Client: The target is a bacterial site-specific DNA-methyltransferase (adenine-specific), possibly a single domain of it.
Target sequence: MNSTTIVQKLWNYCNILRDDGLSYGDYVEQLTFLLFLKMADEQTKPPFQRRDAAATIPAEYSWPALLKRDGDELEIHHRHTLEALGKQAGLIGVIFRKAQNKIQDPAKLRRLIADLND
Starting binder: DDDDDDSEAYKKYIKKYLKIFKELLKILGDDIPGDDPKRRLAQIELIMRFVKYLKAQVEDRGDDSEEFRELREQIKEAAKEAREKIKKREQ
Every structure here, and every gain, loss or null result, is a computational estimate, not a measurement.
The first step combines Y10I, R49L, F50D and R61A. What do the old residues touch, and what happens?

Consultant: In the binder, Y10 lies against the target's F48, R49 only grazes V94 and I95, F50 packs on T32, F36 and I95, and R61 touches nothing on the target. The combination ranks level with the starting design, which stays the baseline. I10 now reaches P47 as well as F48, L49 packs on I95, and D50 keeps only F36. The new greasy contacts may offset what the charged D50 gives up.

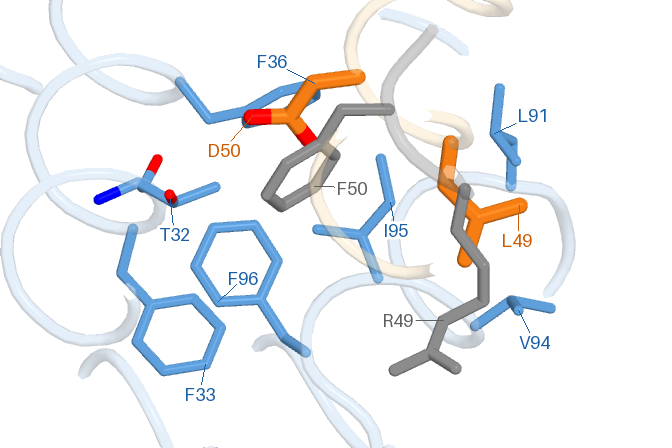
Close-up of R49L and F50D, with the old side chains in gray, the new ones in orange and target residues including T32, F36 and I95 in blue. In every panel, a dashed line is a polar contact in that particular model; a bond that most other predictions lack is treated as absent in the text.

Client: Next, Y17F, E23F, I27M and F50R together.

Consultant: Binder Y17 packs on the target's M39 and E42 and hydrogen-bonds to E42. E23 and I27 both touch V7, and F50 sits on T32, F36 and I95. This step is predicted to bind far more weakly, so the baseline stands. The whole binder shifts. F17 loses the hydrogen bond, F23 spreads over V7, L10, W11 and L31, M27 meets the target's Y24, Y27 and V28, and R50 touches only M39. A likely factor is the charged R50 replacing an aromatic ring in a greasy pocket, though four substitutions share the result.

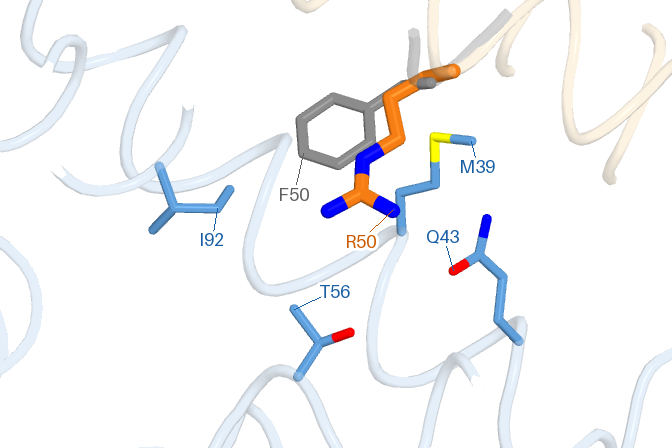
Close-up of F50R, with the old binder laid onto the new pose, near target residues M39, Q43, T56 and I92.

Client: What about Y13L, L24V, I32D and R39D?

Consultant: Y13 is busy: it packs on the target's M39, E42, Q43 and F48, and hydrogen-bonds to Q43 and to the backbone of M39. L24 packs on V28 and L31, I32 is free of the target, and R39 forms a salt bridge with D26, with K102's like charge nearby. The combination is computed to be strongly unfavorable and is set aside. L13 keeps E42 and F48, V24 keeps only V28, and D32 gains a salt bridge with R18, but D39 holds nothing. Swapping R39's positive charge for a negative one beside D26 probably hurts, although its share can't be separated out.

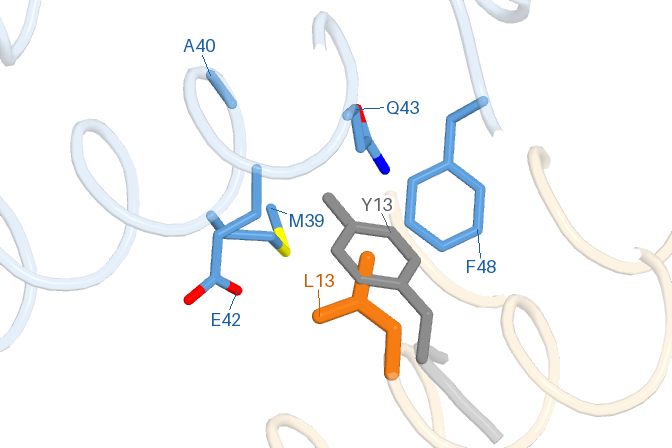
Close-up of Y13L, near target residues M39, E42, Q43 and F48.

Client: Now a single substitution at the same position, Y13S. The old tyrosine has all those contacts to lose.

Consultant: It does, and yet the variant ranks better and becomes the new baseline. S13 only brushes E42, while neighboring Y17 picks up L35. The contacts don't explain the gain; perhaps the bulky ring is simply not needed here.

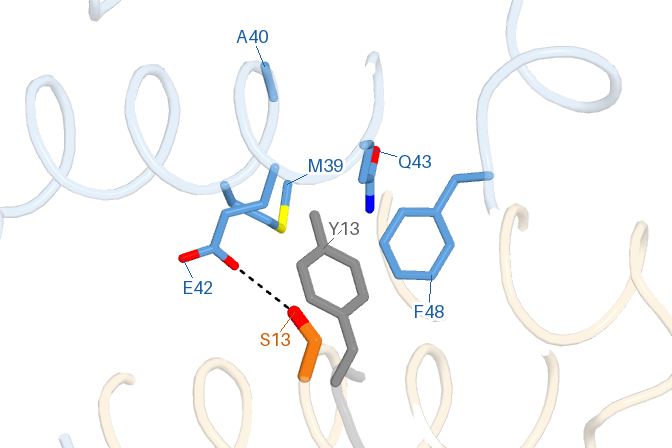
Close-up of Y13S, near target residues M39, E42, Q43 and F48.

Client: On that baseline, I20E, Q43S, F50V and Q57H go in together.

Consultant: Binder I20 packs on the target's S3 and I6. Q43 packs on G25 and E29, and hydrogen-bonds to D26, E29 and the backbone of G25. F50 covers T32 and F36, and Q57 hydrogen-bonds to the target's own Q43. The set is predicted to bind more tightly, and all four substitutions carry forward. E20 packs on T5, I6, V7 and L35, and its side chain hydrogen-bonds to the backbone of I6 and V7. S43 does likewise with the backbone of G25 and E29. V50 sits on F36 and I95, while H57 makes only light contact. The new polar links to the target's backbone may help, but this step alone credits no single change.

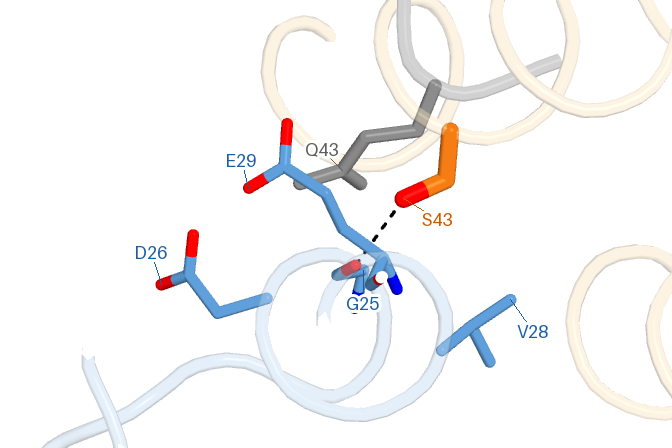
Close-up of Q43S, near target residues G25, D26, V28 and E29.

Client: Then Y10M with V50A?

Consultant: Y10 packs on the target's F48, and V50 on F36 and I95. The pair makes no real difference, and the baseline is unchanged. M10 reaches both P47 and F48, while the smaller A50 keeps F36 and lets go of I95. One small gain may balance one small loss.

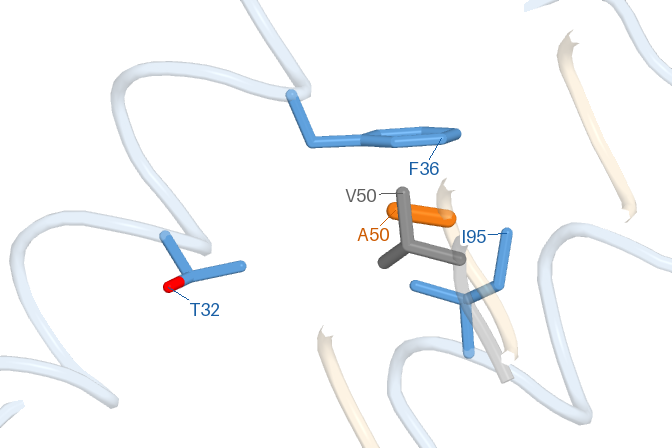
Close-up of V50A, near target residues T32, F36 and I95.

Client: Y17I and I27Y come next.

Consultant: Y17 packs on the target's L35, M39 and E42 and hydrogen-bonds to E42; I27 packs on W11 and V28. Together the substitutions are computed to be highly unfavorable, and neither is kept. I17 holds L35 and M39 but, with no hydroxyl, cannot keep the bond to E42. Y27 packs on W11 and Q8 and hydrogen-bonds to Q8, but leaves V28. The binder's K16 also loses its salt bridge with E42. Weaker polar contact around E42 is a plausible cause, but I27Y may matter just as much.

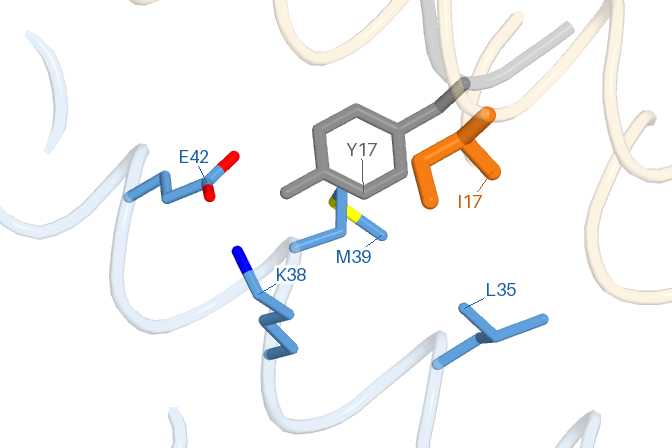
Close-up of Y17I, near target residues L35, K38, M39 and E42.

Client: And E20Y, F21I, R39M and Y53F?

Consultant: E20 has its contacts with T5, I6, V7 and L35 and its two bonds to the target's backbone. F21 packs on L35 and M39, and R39 forms salt bridges with D26 and E29. Y53 packs on F36, A55, L91 and I95 and hydrogen-bonds to the backbone of A55. The result ranks far worse, leaving the baseline in place. The prediction no longer settles on a trustworthy placement, so no new contacts can be read. M39 lacks the charge to pair with D26 and E29, and F53 lacks the hydroxyl; either loss could contribute.

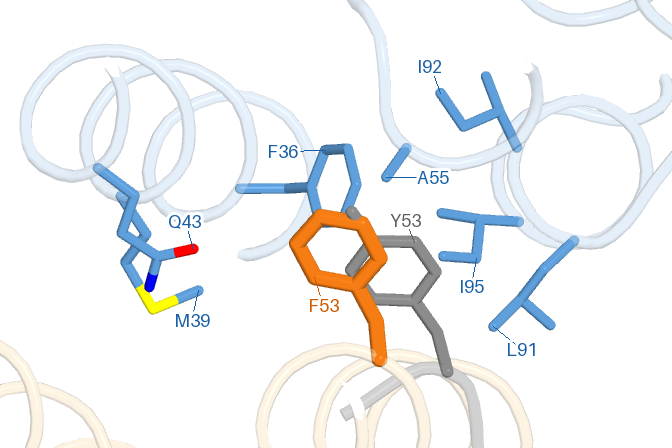
Close-up of Y53F, near target residues F36, M39, A55, L91 and I95.

Client: D6N with V50I?

Consultant: D6 packs on the target's P47, V50 on F36 and I95. This step comes out even with the baseline, which remains. N6 only grazes P47, and I50 keeps both of V50's contacts. Extra bulk at 50 seems to add little when the same neighbors are already covered.

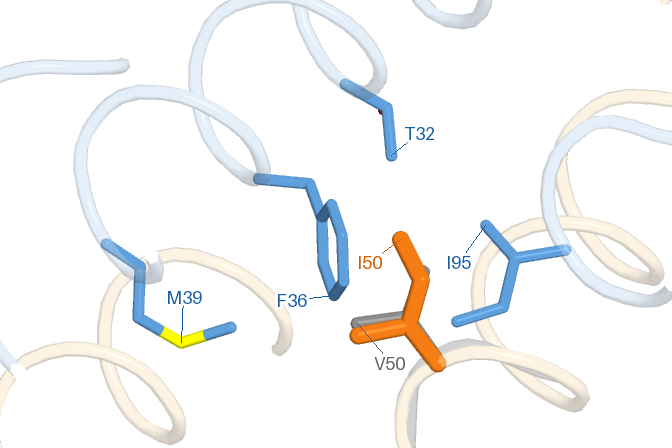
Close-up of V50I, near target residues T32, F36, M39 and I95.

Client: D6N again, this time with I75V.

Consultant: D6 has that contact with P47, and I75 sits away from the target. This pair ranks better, and both substitutions join the baseline. N6 still packs on P47, and V75 still touches nothing. Elsewhere, the binder's D35 gains contact with the target's Y24 and a hydrogen bond to its backbone. The contacts at the two changed sites don't explain the gain, and neither substitution is tested alone.

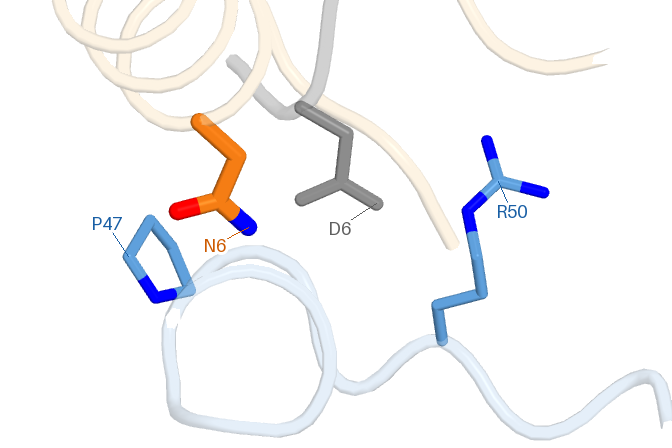
Close-up of D6N, near target residues P47 and R50.

Client: What if position 43 returns to glutamine, S43Q?

Consultant: S43 packs on the target's G25, V28 and E29 and hydrogen-bonds to the backbone of G25 and E29. The reversal is predicted to bind more weakly, so S43 stays. Q43 still packs on G25 and E29, but both hydrogen bonds and the V28 contact are gone. The longer side chain probably fits less neatly in this setting.

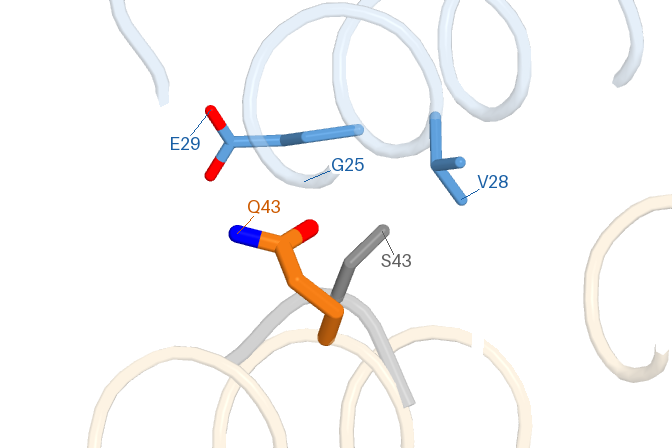
Close-up of S43Q, near target residues G25, V28 and E29.

Client: A9L, alone?

Consultant: A9 only skims the target's P47 and F48. The substitution is computed to be neutral, and the baseline keeps A9. L9 packs more fully on P47, but a little extra greasy contact at this edge seems to count for little.

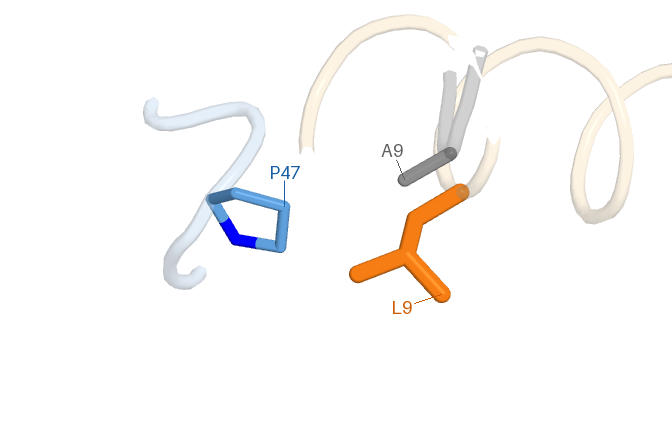
Close-up of A9L, near target residue P47.

Client: Back to position 43, with S43M.

Consultant: The same serine contacts are at stake: G25, V28 and E29, with the two bonds to the backbone. S43M ranks worse and is dropped. M43 packs on G25 and E29 only. Its side chain is nonpolar, so it likely cannot replace serine's hydrogen bonds.

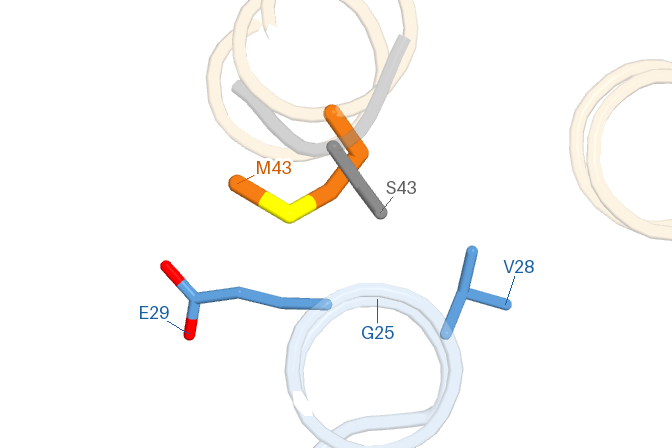
Close-up of S43M, near target residues G25, V28 and E29.

Client: And E20S?

Consultant: E20 packs on the target's T5, I6, V7 and L35 and hydrogen-bonds to the backbone of I6 and V7. Replacing it leaves the predicted binding essentially unchanged, and E20 is retained. S20 touches only L35. So much contact lost at no cost is something the contacts don't explain; it does suggest that E20's bonds matter less than they appear to.

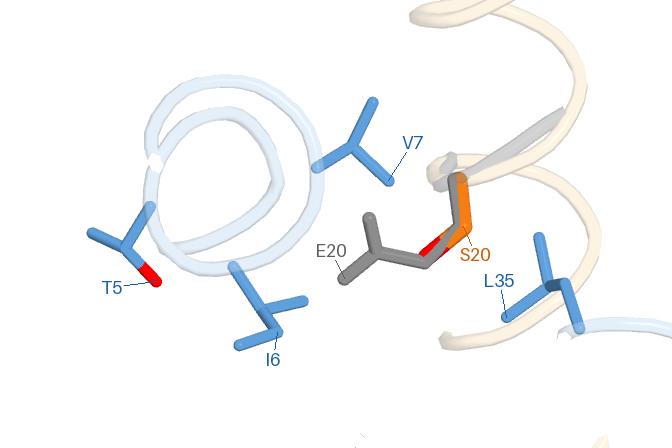
Close-up of E20S, near target residues T5, I6, V7 and L35.

Client: R39K keeps the charge. Does that matter?

Consultant: R39 packs on the target's D26 and forms salt bridges with D26 and E29, near K102. R39K is on a par with the baseline, which does not change. K39 keeps the contact and salt bridge with D26 but loses the one with E29. Preserving the positive charge is probably what makes the swap harmless.

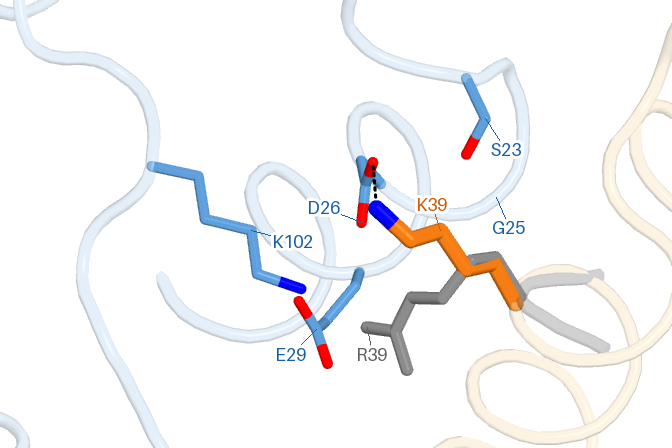
Close-up of R39K, near target residues G25, D26, E29 and K102.

Client: Y10E, R39Q, I47V and Y53R, together?

Consultant: Y10 packs on the target's F48, R39 has its salt bridges, and I47 barely meets T32. Y53 packs on F36, M39, A55, L91 and I95, with a hydrogen bond to the backbone of A55. The combination is predicted to bind far more weakly and is rejected. Again no reliable placement emerges, so the new contacts are unknown. Putting a charged R53 among mostly greasy neighbors is a likely problem, but the blame can't be divided.

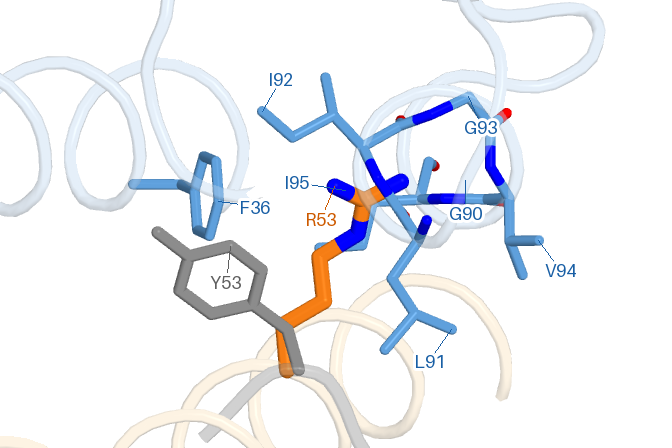
Close-up of Y53R, with the variant laid onto the earlier design's pose, near target residues F36, L91, V94 and I95.

Client: Which design comes out on top?

Consultant: The baseline set by D6N+I75V, which also carries Y13S, I20E, Q43S, F50V and Q57H. It is predicted to bind far more tightly than the starting design.
Final binder: DDDDDNSEAYKKSIKKYLKEFKELLKILGDDIPGDDPKRRLASIELIMRVVKYLKAHVEDRGDDSEEFRELREQVKEAAKEAREKIKKREQ

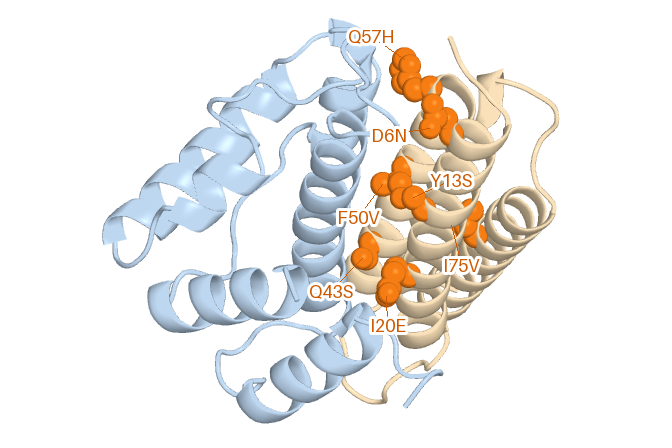
The whole final complex, with the target in pale blue, the binder in pale orange and the side chains that differ from the start as orange spheres.

Client: So what does this target want from a binder?

Consultant: The predictions favor a small polar residue at 43, beside G25, V28 and E29: serine beats both glutamine and methionine in single swaps. They also favor serine over tyrosine at 13, so more contact is not always better.

At 39, a positive charge suits D26; lysine does as well as arginine, while the aspartate, methionine and glutamine variants all fall in failing combinations. Y17 and Y53 pair an aromatic ring with a hydrogen bond, and every combination that alters either one ranks far worse. Keeping both is the cautious choice, though neither is tested alone.

Some positions look forgiving. Position 50, near F36 and I95, accepts valine, alanine or isoleucine, and even aspartate in one neutral combination; arginine appears only in a failure. Position 10, near P47 and F48, tolerates isoleucine or methionine, and position 20 accepts serine for glutamate.

What to avoid, on these predictions, is bulk or a purely greasy side chain at 43, loss of the positive charge at 39 and, more tentatively, arginine at 50 or 53.